Biochemist: A glutamate sits midway along a helix of this target, an ABM domain-containing protein from Alphaproteobacteria, and a nanobody surrounds it with side chains. These are the starting sequences.

Target: MVVVVFEFIVNKNRDKDYFLEVEKLQNEIENAKGFISVARFVNKSTPGYYVSISSWEDEESVNRWHKNSKHIIAQNLGKKEIFSSFRIRVANVIRDYSDKKPREE

Nanobody: QVQLQESGGGLVQSGGSLRLSCAASRNISSFDALGWYRQAPGNQRELVASINSNGYTNYVDSVKGRFTISRDIAENTVYLQMNSLNPEDTAVYYCKGSAFEDGIQYFYWGKGTQVTVSS

Predicted complex (target, then binder):
Amino acid sequence: MVVVVFEFIVNKNRDKDYFLEVEKLQNEIENAKGFISVARFVNKSTPGYYVSISSWEDEESVNRWHKNSKHIIAQNLGKKEIFSSFRIRVANVIRDYSDKKPREE
Amino acid sequence: QVQLQESGGGLVQSGGSLRLSCAASRNISSFDALGWYRQAPGNQRELVASINSNGYTNYVDSVKGRFTISRDIAENTVYLQMNSLNPEDTAVYYCKGSAFEDGIQYFYWGKGTQVTVSS
Repeated sequence: MVVVVFEFIVNKNRDKDYFLEVEKLQNEIENAKGFISVARFVNKSTPGYYVSISSWEDEESVNRWHKNSKHIIAQNLGKKEIFSSFRIRVANVIRDYSDKKPREE
Repeated sequence: QVQLQESGGGLVQSGGSLRLSCAASRNISSFDALGWYRQAPGNQRELVASINSNGYTNYVDSVKGRFTISRDIAENTVYLQMNSLNPEDTAVYYCKGSAFEDGIQYFYWGKGTQVTVSS
């Protein structure tokens, strides 16, 4: 399982444009091969600072998604000017457990 | 509990029109986005149209010029006007709302309404 942490800053007064883009992206990501889940958050103390955390079956699935979505990210940063900046971290999950999924050792 | 309830589905002949309604149990201005999705048997659910809190809209290419999403804040309702329907539009249509609440994004779905377009 691979996790993608996507941090980005939405430009002032562009949040509502971002929300419309999210509906398009959500439809695309839900249909992406190897996609498991995504959660999205906004920093309550820093308006416009968002993070999405997505889970994927394998690195190949992430690579296909990034190849497909790379132009969308570039447009939002560039000519649409919805984002001012972004950072992406892709990580293998070493351990996965919760109150509903005990740790397997 | 937030609830969304669709109505206005049914059987219509090709070339006909339908208007779907989605009544919300909470103020629709509190959503960051509202939209219509559809799912035909054996297919994945797909976005049809969405509207943000400023009234700006998106449409999937296959419905552009035929479908119109709108909202009525006073009636607390989102609409999908569907014109020039064809059999490929046959699906269950779902209303969806999304909002960031306490820093976390949530999705709210209706139960769906069937639209059937006969040739």

How does the binder sit?

Structural biologist: Every structure and outcome here is computed, not measured. Numbering runs sequentially along each chain, with no antibody scheme. That glutamate, the target's E23, forms a salt bridge with the binder's K96 and hydrogen bonds with its Y37 and S98. CDR1, CDR2 and part of the framework lie along the helix, while CDR3 reaches a neighbouring strand, the target's R40 to V42. Swaps are always in the binder, and each mutant is compared with the baseline, the best design so far.

Biochemist: In CDR3, I104 rests against the target's F41. What does I104F do?

Structural biologist: It is predicted to be severely damaging, and no reliable bound arrangement emerges. Two aromatic rings can pair well, but this spot may lack room for a rigid phenyl group.

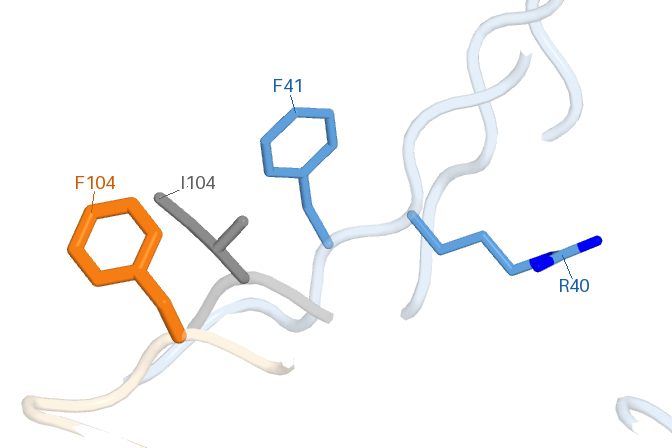
I104F on the earlier design's pose near the target's R40 and F41, with the old side chain gray, the new one orange and target residues blue. Only one of the repeated predictions is pictured each time, with dashes for its possible hydrogen bonds; some don't hold up in repeat predictions, and the text doesn't count them.

Biochemist: What about D32F+I51W+F107W? D32 in CDR1 touches the target's F19, I51 in CDR2 grazes its L20, and F107 in CDR3 meets its Q26.

Structural biologist: The prediction is heavily damaging, with no convincing placement of the binder. Every swap adds bulk, so crowding is plausible, though I can't say where.

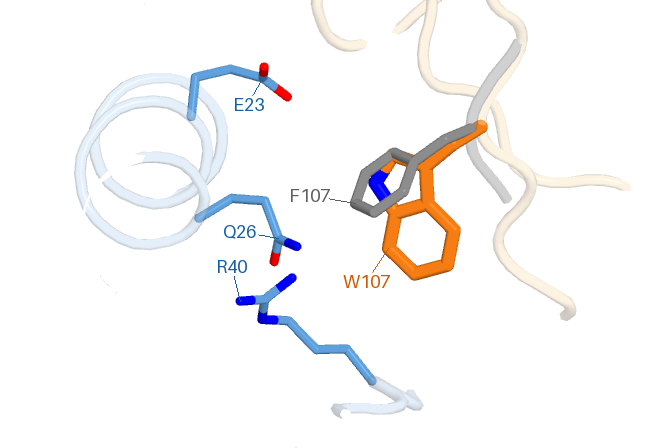
F107W on the earlier pose, with the target's E23, Q26 and R40.

Biochemist: F100 in CDR3 nestles among the target's F19, R40, F41, V42 and Y50. How does F100Y+F107Q fare, which also changes the ring beside the target's Q26?

Structural biologist: That pair is predicted to be very damaging, and the pose becomes uncertain. Both sites become more polar, but this mutant can't separate their effects.

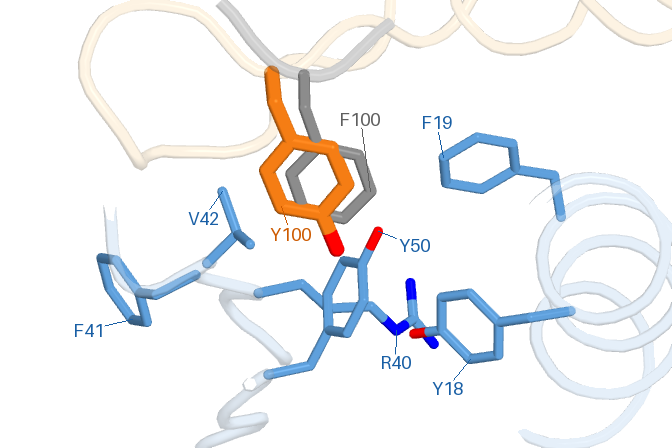
F100Y among the target's Y18, F19, R40, F41, V42 and Y50.

Biochemist: G103 in CDR3 makes a backbone-to-backbone hydrogen bond with the target's V42. What happens with G103N?

Structural biologist: This swap is predicted to be severely damaging, leaving no dependable complex. Glycine allows backbone angles and close approaches that other residues find harder, and the loop may need that to meet the strand.

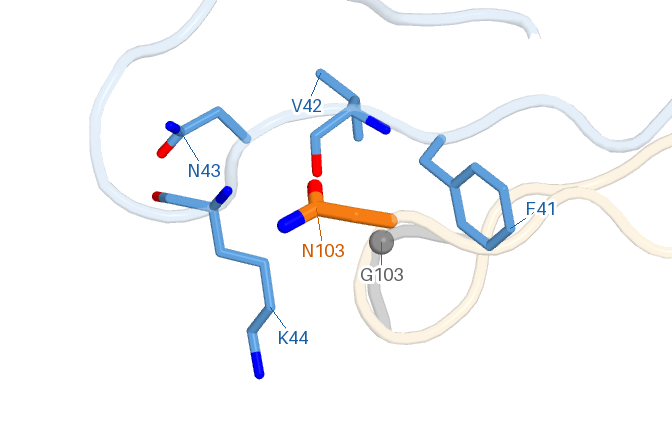
G103N on the earlier pose, beside the target's F41, V42, N43 and K44.

Biochemist: And D32T alone, next to the target's F19?

Structural biologist: Strongly damaging, by prediction, with the binder's position unresolved. The contact with F19 doesn't explain it. Aspartate may help to shape CDR1, but that is a guess.

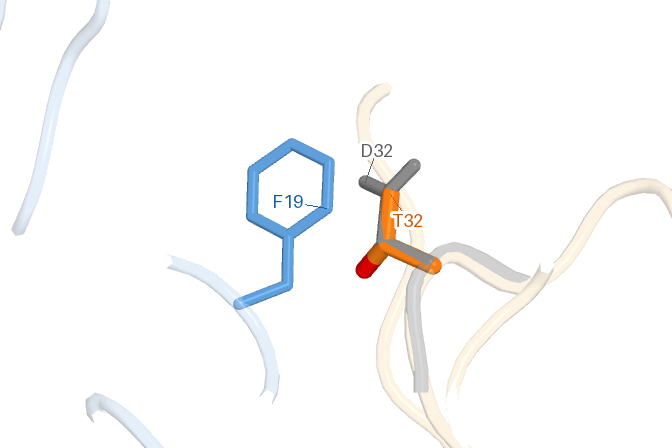
D32T on the earlier pose, next to the target's F19.

Biochemist: N58 in CDR2 lies against the target's L20 and K24, and F107 against its Q26. What comes of N58D+F107Q?

Structural biologist: It is predicted to be clearly advantageous and becomes the baseline. D58 keeps the L20 contact and forms a salt bridge with K24, while Q107 still meets Q26. The backbone of the binder's R45 also gains a hydrogen bond to the target's N31. An acid facing a lysine is an appealing explanation, but the swaps arrive together, so neither can take the credit.

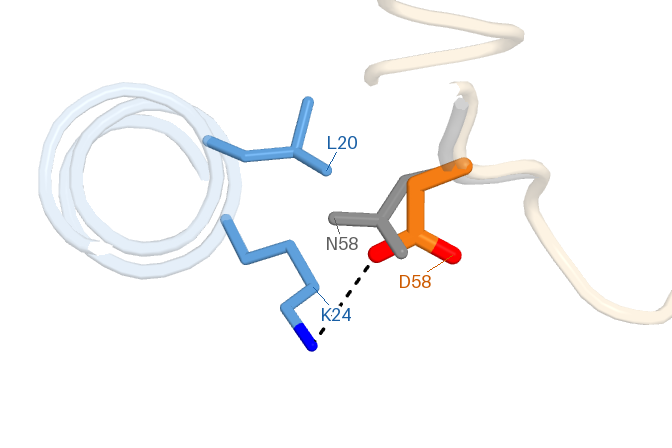
N58D with the target's L20 and K24.

Biochemist: From there, take N54V+D58S+S98T. N54 in CDR2 hydrogen bonds to the target's K16, D58 pairs with its K24, and S98 in CDR3 hydrogen bonds to its E23.

Structural biologist: The combination is predicted to be badly damaging, and no trustworthy pose remains. Valine has no side-chain hydrogen bond to offer and serine has no charge, so several polar links may weaken at once.

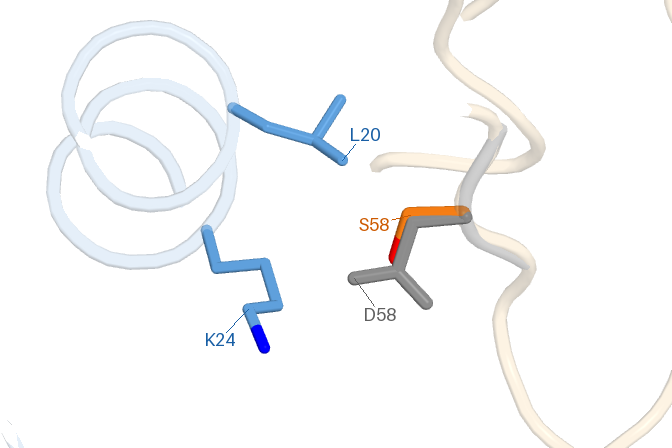
D58S on the earlier pose, with the target's L20 and K24.

Biochemist: What about F100Y by itself, in the pocket around the target's F19 and F41?

Structural biologist: On this baseline it is predicted to be severely damaging, with no secure placement. Tyrosine adds only a hydroxyl, which may be awkward to accommodate in this version of the interface.

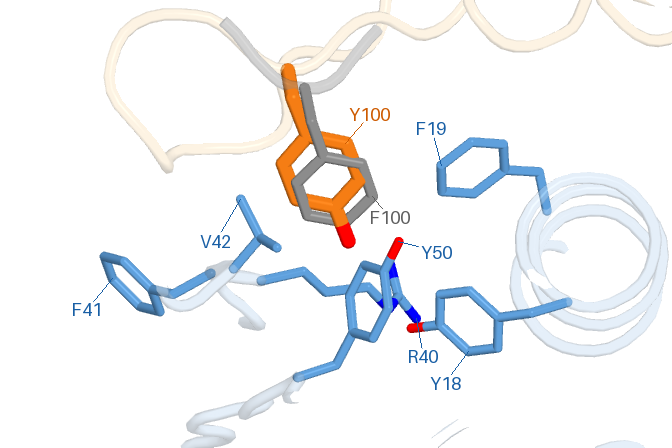
F100Y with the target's Y18, F19, R40, F41, V42 and Y50.

Biochemist: A33 in CDR1 touches the target's E23. How does A33V do?

Structural biologist: The swap is predicted to be plainly advantageous, so it joins the baseline. V33 reaches the target's F19 as well as E23, probably filling space that alanine leaves empty. Its neighbours adjust too. The binder's L47, N52 and D58 gain close contact with the target's E23, L20 and K24, respectively. Meanwhile, its S50 eases away from E23, D58 leaves L20, and S98 gives up its hydrogen bond to E23.

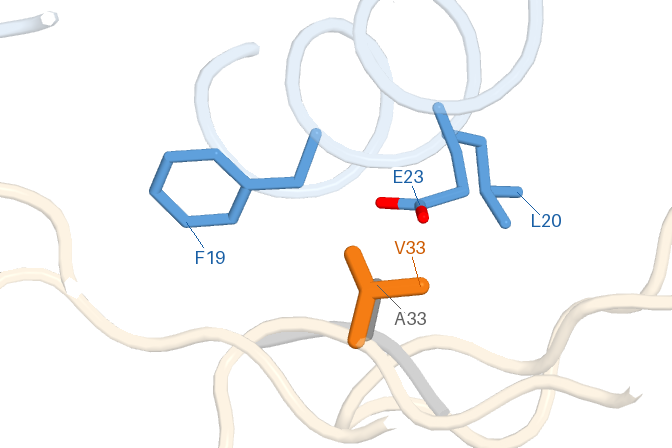
A33V beside the target's F19, L20 and E23.

Biochemist: Now Y56E+F100Y+Y106Q. Y56 in CDR2 skims the target's D17 and L20, F100 fills the pocket by its F19, and Y106 in CDR3 brushes its R103.

Structural biologist: Together they are predicted to be clearly advantageous, and all three are carried forward. Y100 touches the same residues as F100, Q106 has no steady partner, and E56 sits near the target's D17, a like charge. The binder's K96 loses some close contact with E23 but keeps the salt bridge, and its Q105 loses a hydrogen bond to the target's R40. These contacts don't explain the gain. The effect of F100Y seems to depend on its company, perhaps V33 or the accompanying swaps.

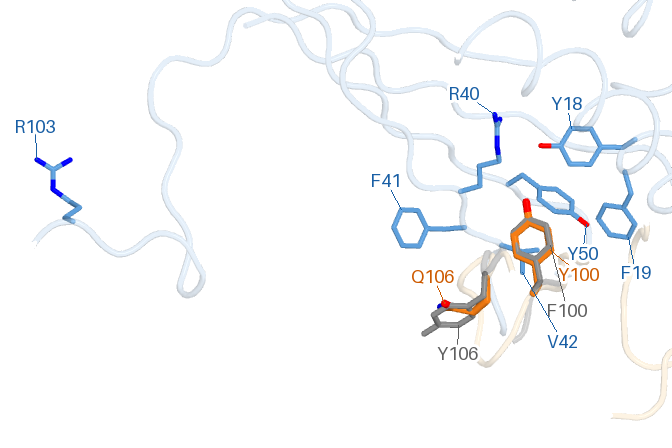
F100Y and Y106Q, with the target's F19, R40, F41, V42, Y50 and R103.

Biochemist: What does D32L+I104V do? The old residues touch the target's F19 and F41, respectively.

Structural biologist: It is predicted to be damaging, by a clear margin. L32 and V104 keep those partners, and the binder's Y37, D58 and K96 gain contact with the target's N27, L20 and E23, respectively. However, the binder's R45 loses its hydrogen bond to N31, and Y100 slips away from R40. A small shift in seating could be the cost, and either swap could cause it.

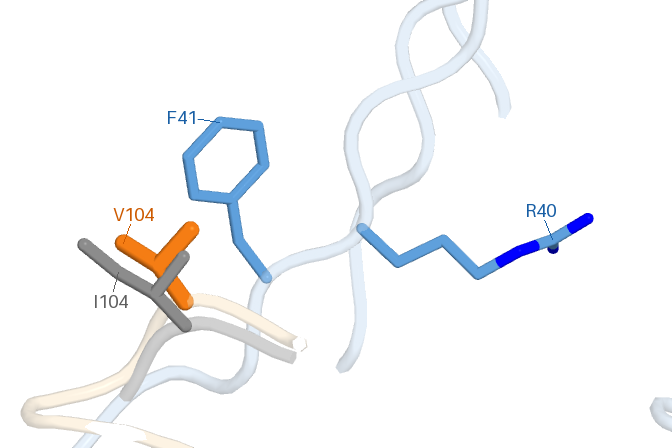
I104V beside the target's R40 and F41.

Biochemist: Consider D32E+S53D+G103R. D32 meets the target's F19, S53 in CDR2 now only grazes its K16, and G103 bonds to the backbone of its V42.

Structural biologist: Heavily damaging is the prediction, and the binder finds no settled position. An acid near K16 looks sensible, but this mutant also alters positions 32 and 103, where earlier single swaps were predicted to be costly.

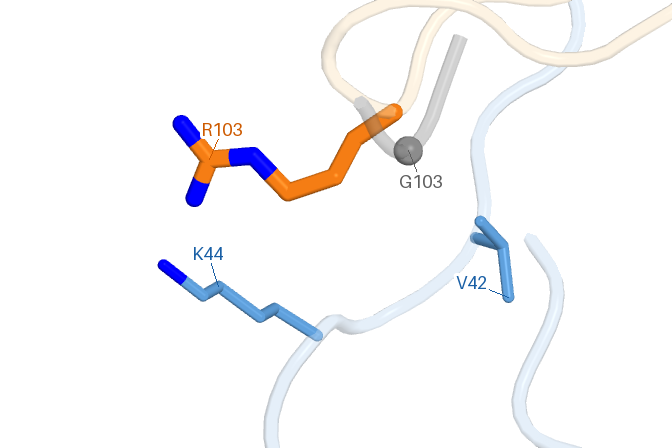
G103R with the target's V42 and K44.

Biochemist: S98 now has only a glancing contact with the target's E23. What about S98L?

Structural biologist: Leucine is predicted to be plainly damaging. It merely brushes the target's V22 and E23, so it probably puts a greasy group beside a charge without a snug fit in return.

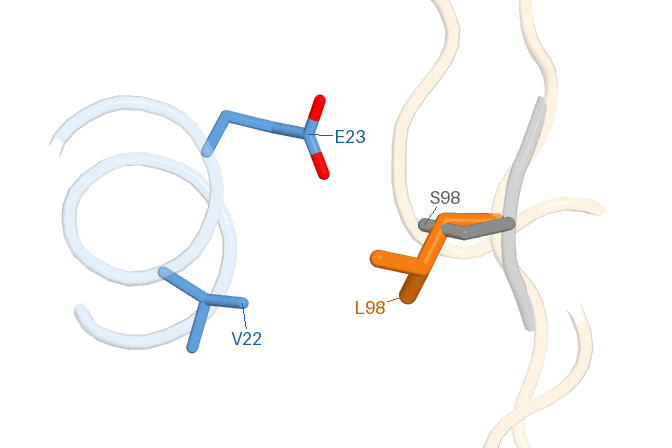
S98L near the target's V22 and E23.

Biochemist: D58 holds its salt bridge to the target's K24. How does D58Y compare?

Structural biologist: It is predicted to be tolerated, about level with the baseline, which keeps D58. Tyrosine lies against K24 without a salt bridge. The binder's R45 loses its bond to N31, and its L47 loses contact with K24. A ring along the lysine's hydrocarbon stem may compensate, so the charge pair appears dispensable here.

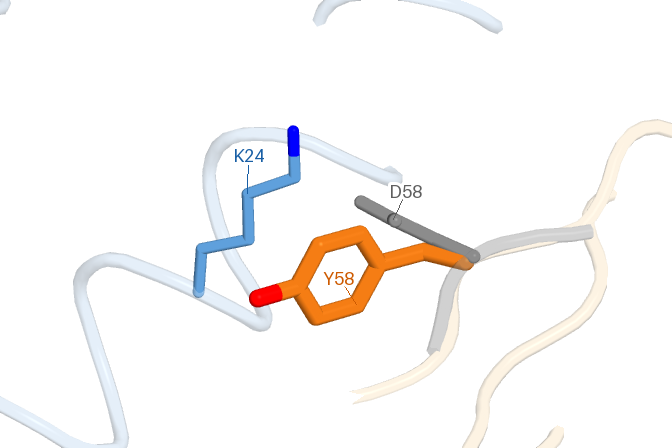
D58Y against the target's K24.

Biochemist: And D32N+V33N+S53D? In this baseline, D32 touches the target's F19, V33 touches its E23, and S53 skims its K16.

Structural biologist: The set is predicted to be severely damaging and yields no credible pose. Asparagine removes the charge at 32 and the nonpolar surface at 33. Either could matter, as could the new acid at 53.

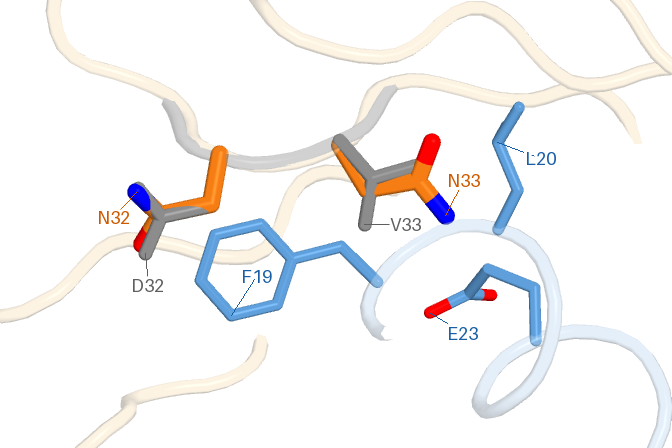
V33N and D32N on the earlier pose, with the target's F19, L20 and E23.

Biochemist: S50 in CDR2 lightly touches the target's L20 and E23, while D102 in CDR3 forms a salt bridge with its K44. What follows from S50R+D102V?

Structural biologist: A very damaging result is predicted, with no reliable complex. Arginine might be too long for the space over the helix, and valine cannot pair with the lysine's charge. The blame could lie with either.

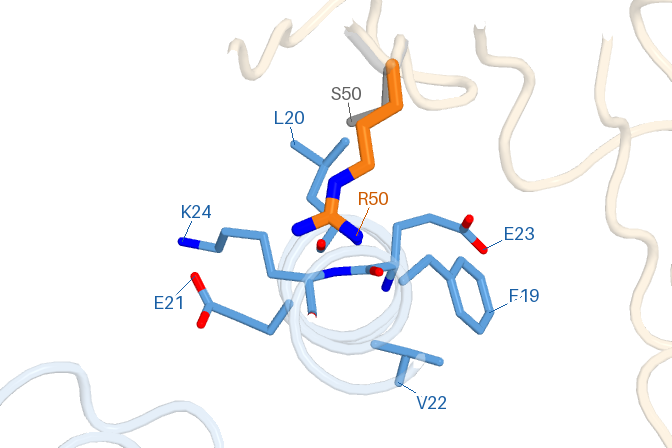
S50R on the earlier pose, with the target's helix from F19 to K24.

Biochemist: What about I51W+S98Y+G103W? I51 and S98 just reach the target's L20 and E23, respectively, and G103 pairs with its V42 backbone.

Structural biologist: These are predicted to be strongly damaging, and the binding geometry is left undefined. Large rings probably crowd the interface or distort the loops, though no single one is isolated.

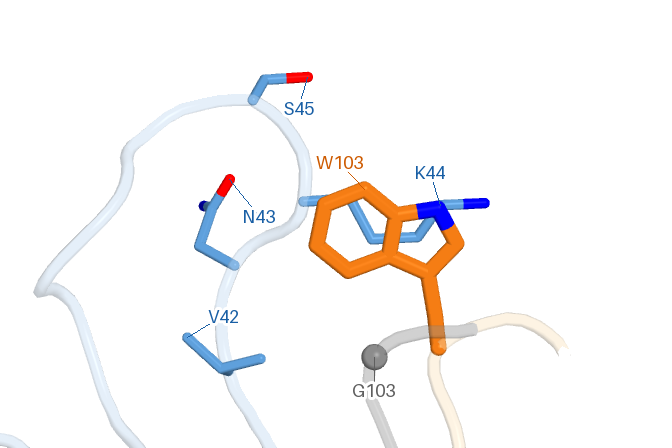
G103W on the earlier pose, beside the target's V42, N43, K44 and S45.

Biochemist: S98 sits at the fringe of the target's E23. What does S98R do?

Structural biologist: Arginine is predicted to be clearly damaging. It does form a salt bridge with E23 and lies against the target's V22 and Q26, but it also approaches the target's positively charged R40. Repulsion may contribute. Since leucine also fares worse, size may be the shared problem.

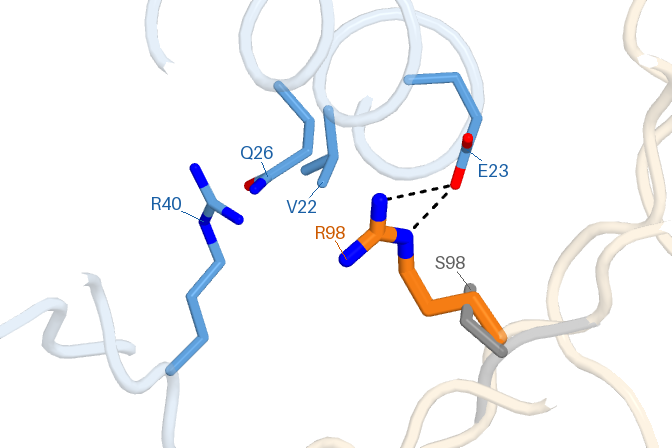
S98R among the target's V22, E23, Q26 and R40.

Biochemist: Take S50Q+K96R+G103P. S50 grazes the target's L20 and E23, K96 in CDR3 forms the salt bridge with that glutamate, and G103 bonds to the target's V42.

Structural biologist: This mutant is predicted to be severely damaging, with no dependable pose. Proline restricts the backbone and lacks an amide hydrogen, so it could disrupt the strand pairing. The longer side chains near E23 may also contribute.

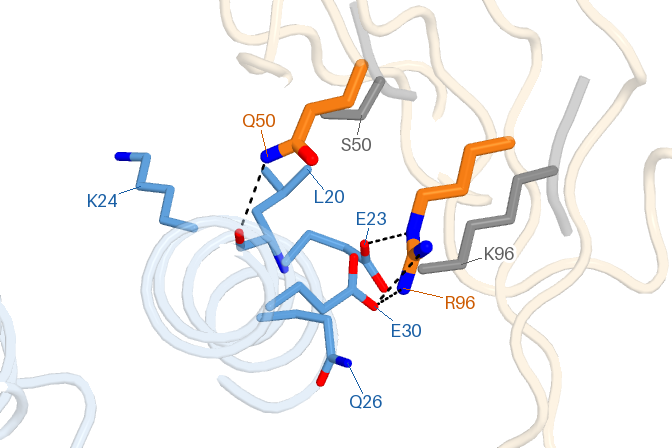
K96R and S50Q on the earlier pose, with the target's L20, E23, K24, Q26 and E30.

Biochemist: Which design comes out best overall?

Structural biologist: The one carrying A33V+Y56E+N58D+F100Y+Y106Q+F107Q. It is predicted to be far better than the start, and its interface is modelled with confidence.

Its sequence is: QVQLQESGGGLVQSGGSLRLSCAASRNISSFDVLGWYRQAPGNQRELVASINSNGETDYVDSVKGRFTISRDIAENTVYLQMNSLNPEDTAVYYCKGSAYEDGIQQQYWGKGTQVTVSS

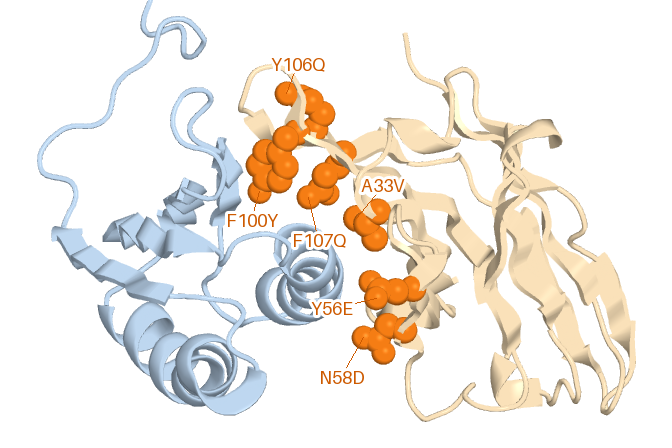
The whole final complex, with the target pale blue, the binder pale orange and side chains that differ from the start as orange spheres.

Biochemist: So what does this target want from a binder?

Structural biologist: The predictions favor a binder that grips both helix and strand. On the helix, the target's E23 takes a lysine at binder position 96, a hydrogen bond from Y37 and a compact nonpolar neighbour, valine, at 33. The target's K24 accepts aspartate or tyrosine at 58. The binder's N52 and N54 hydrogen bond to the target's K16, and its framework residues Q44, R45 and L47 hold the target's N27 and N31, although most of these supporting contacts are never tested individually.

Toward the strand, the predictions favor an aromatic ring at 100, with tyrosine suiting only some backgrounds, and isoleucine at 104 against the target's F41. Glycine at 103 and Q105 pair with the backbone of the target's V42 and R40, while D102 meets its K44. They favor keeping aspartate at 32 and a small serine at 98. They disfavor replacing G103, putting phenylalanine at 104, or adding bulk at 98, even when that brings a new salt bridge.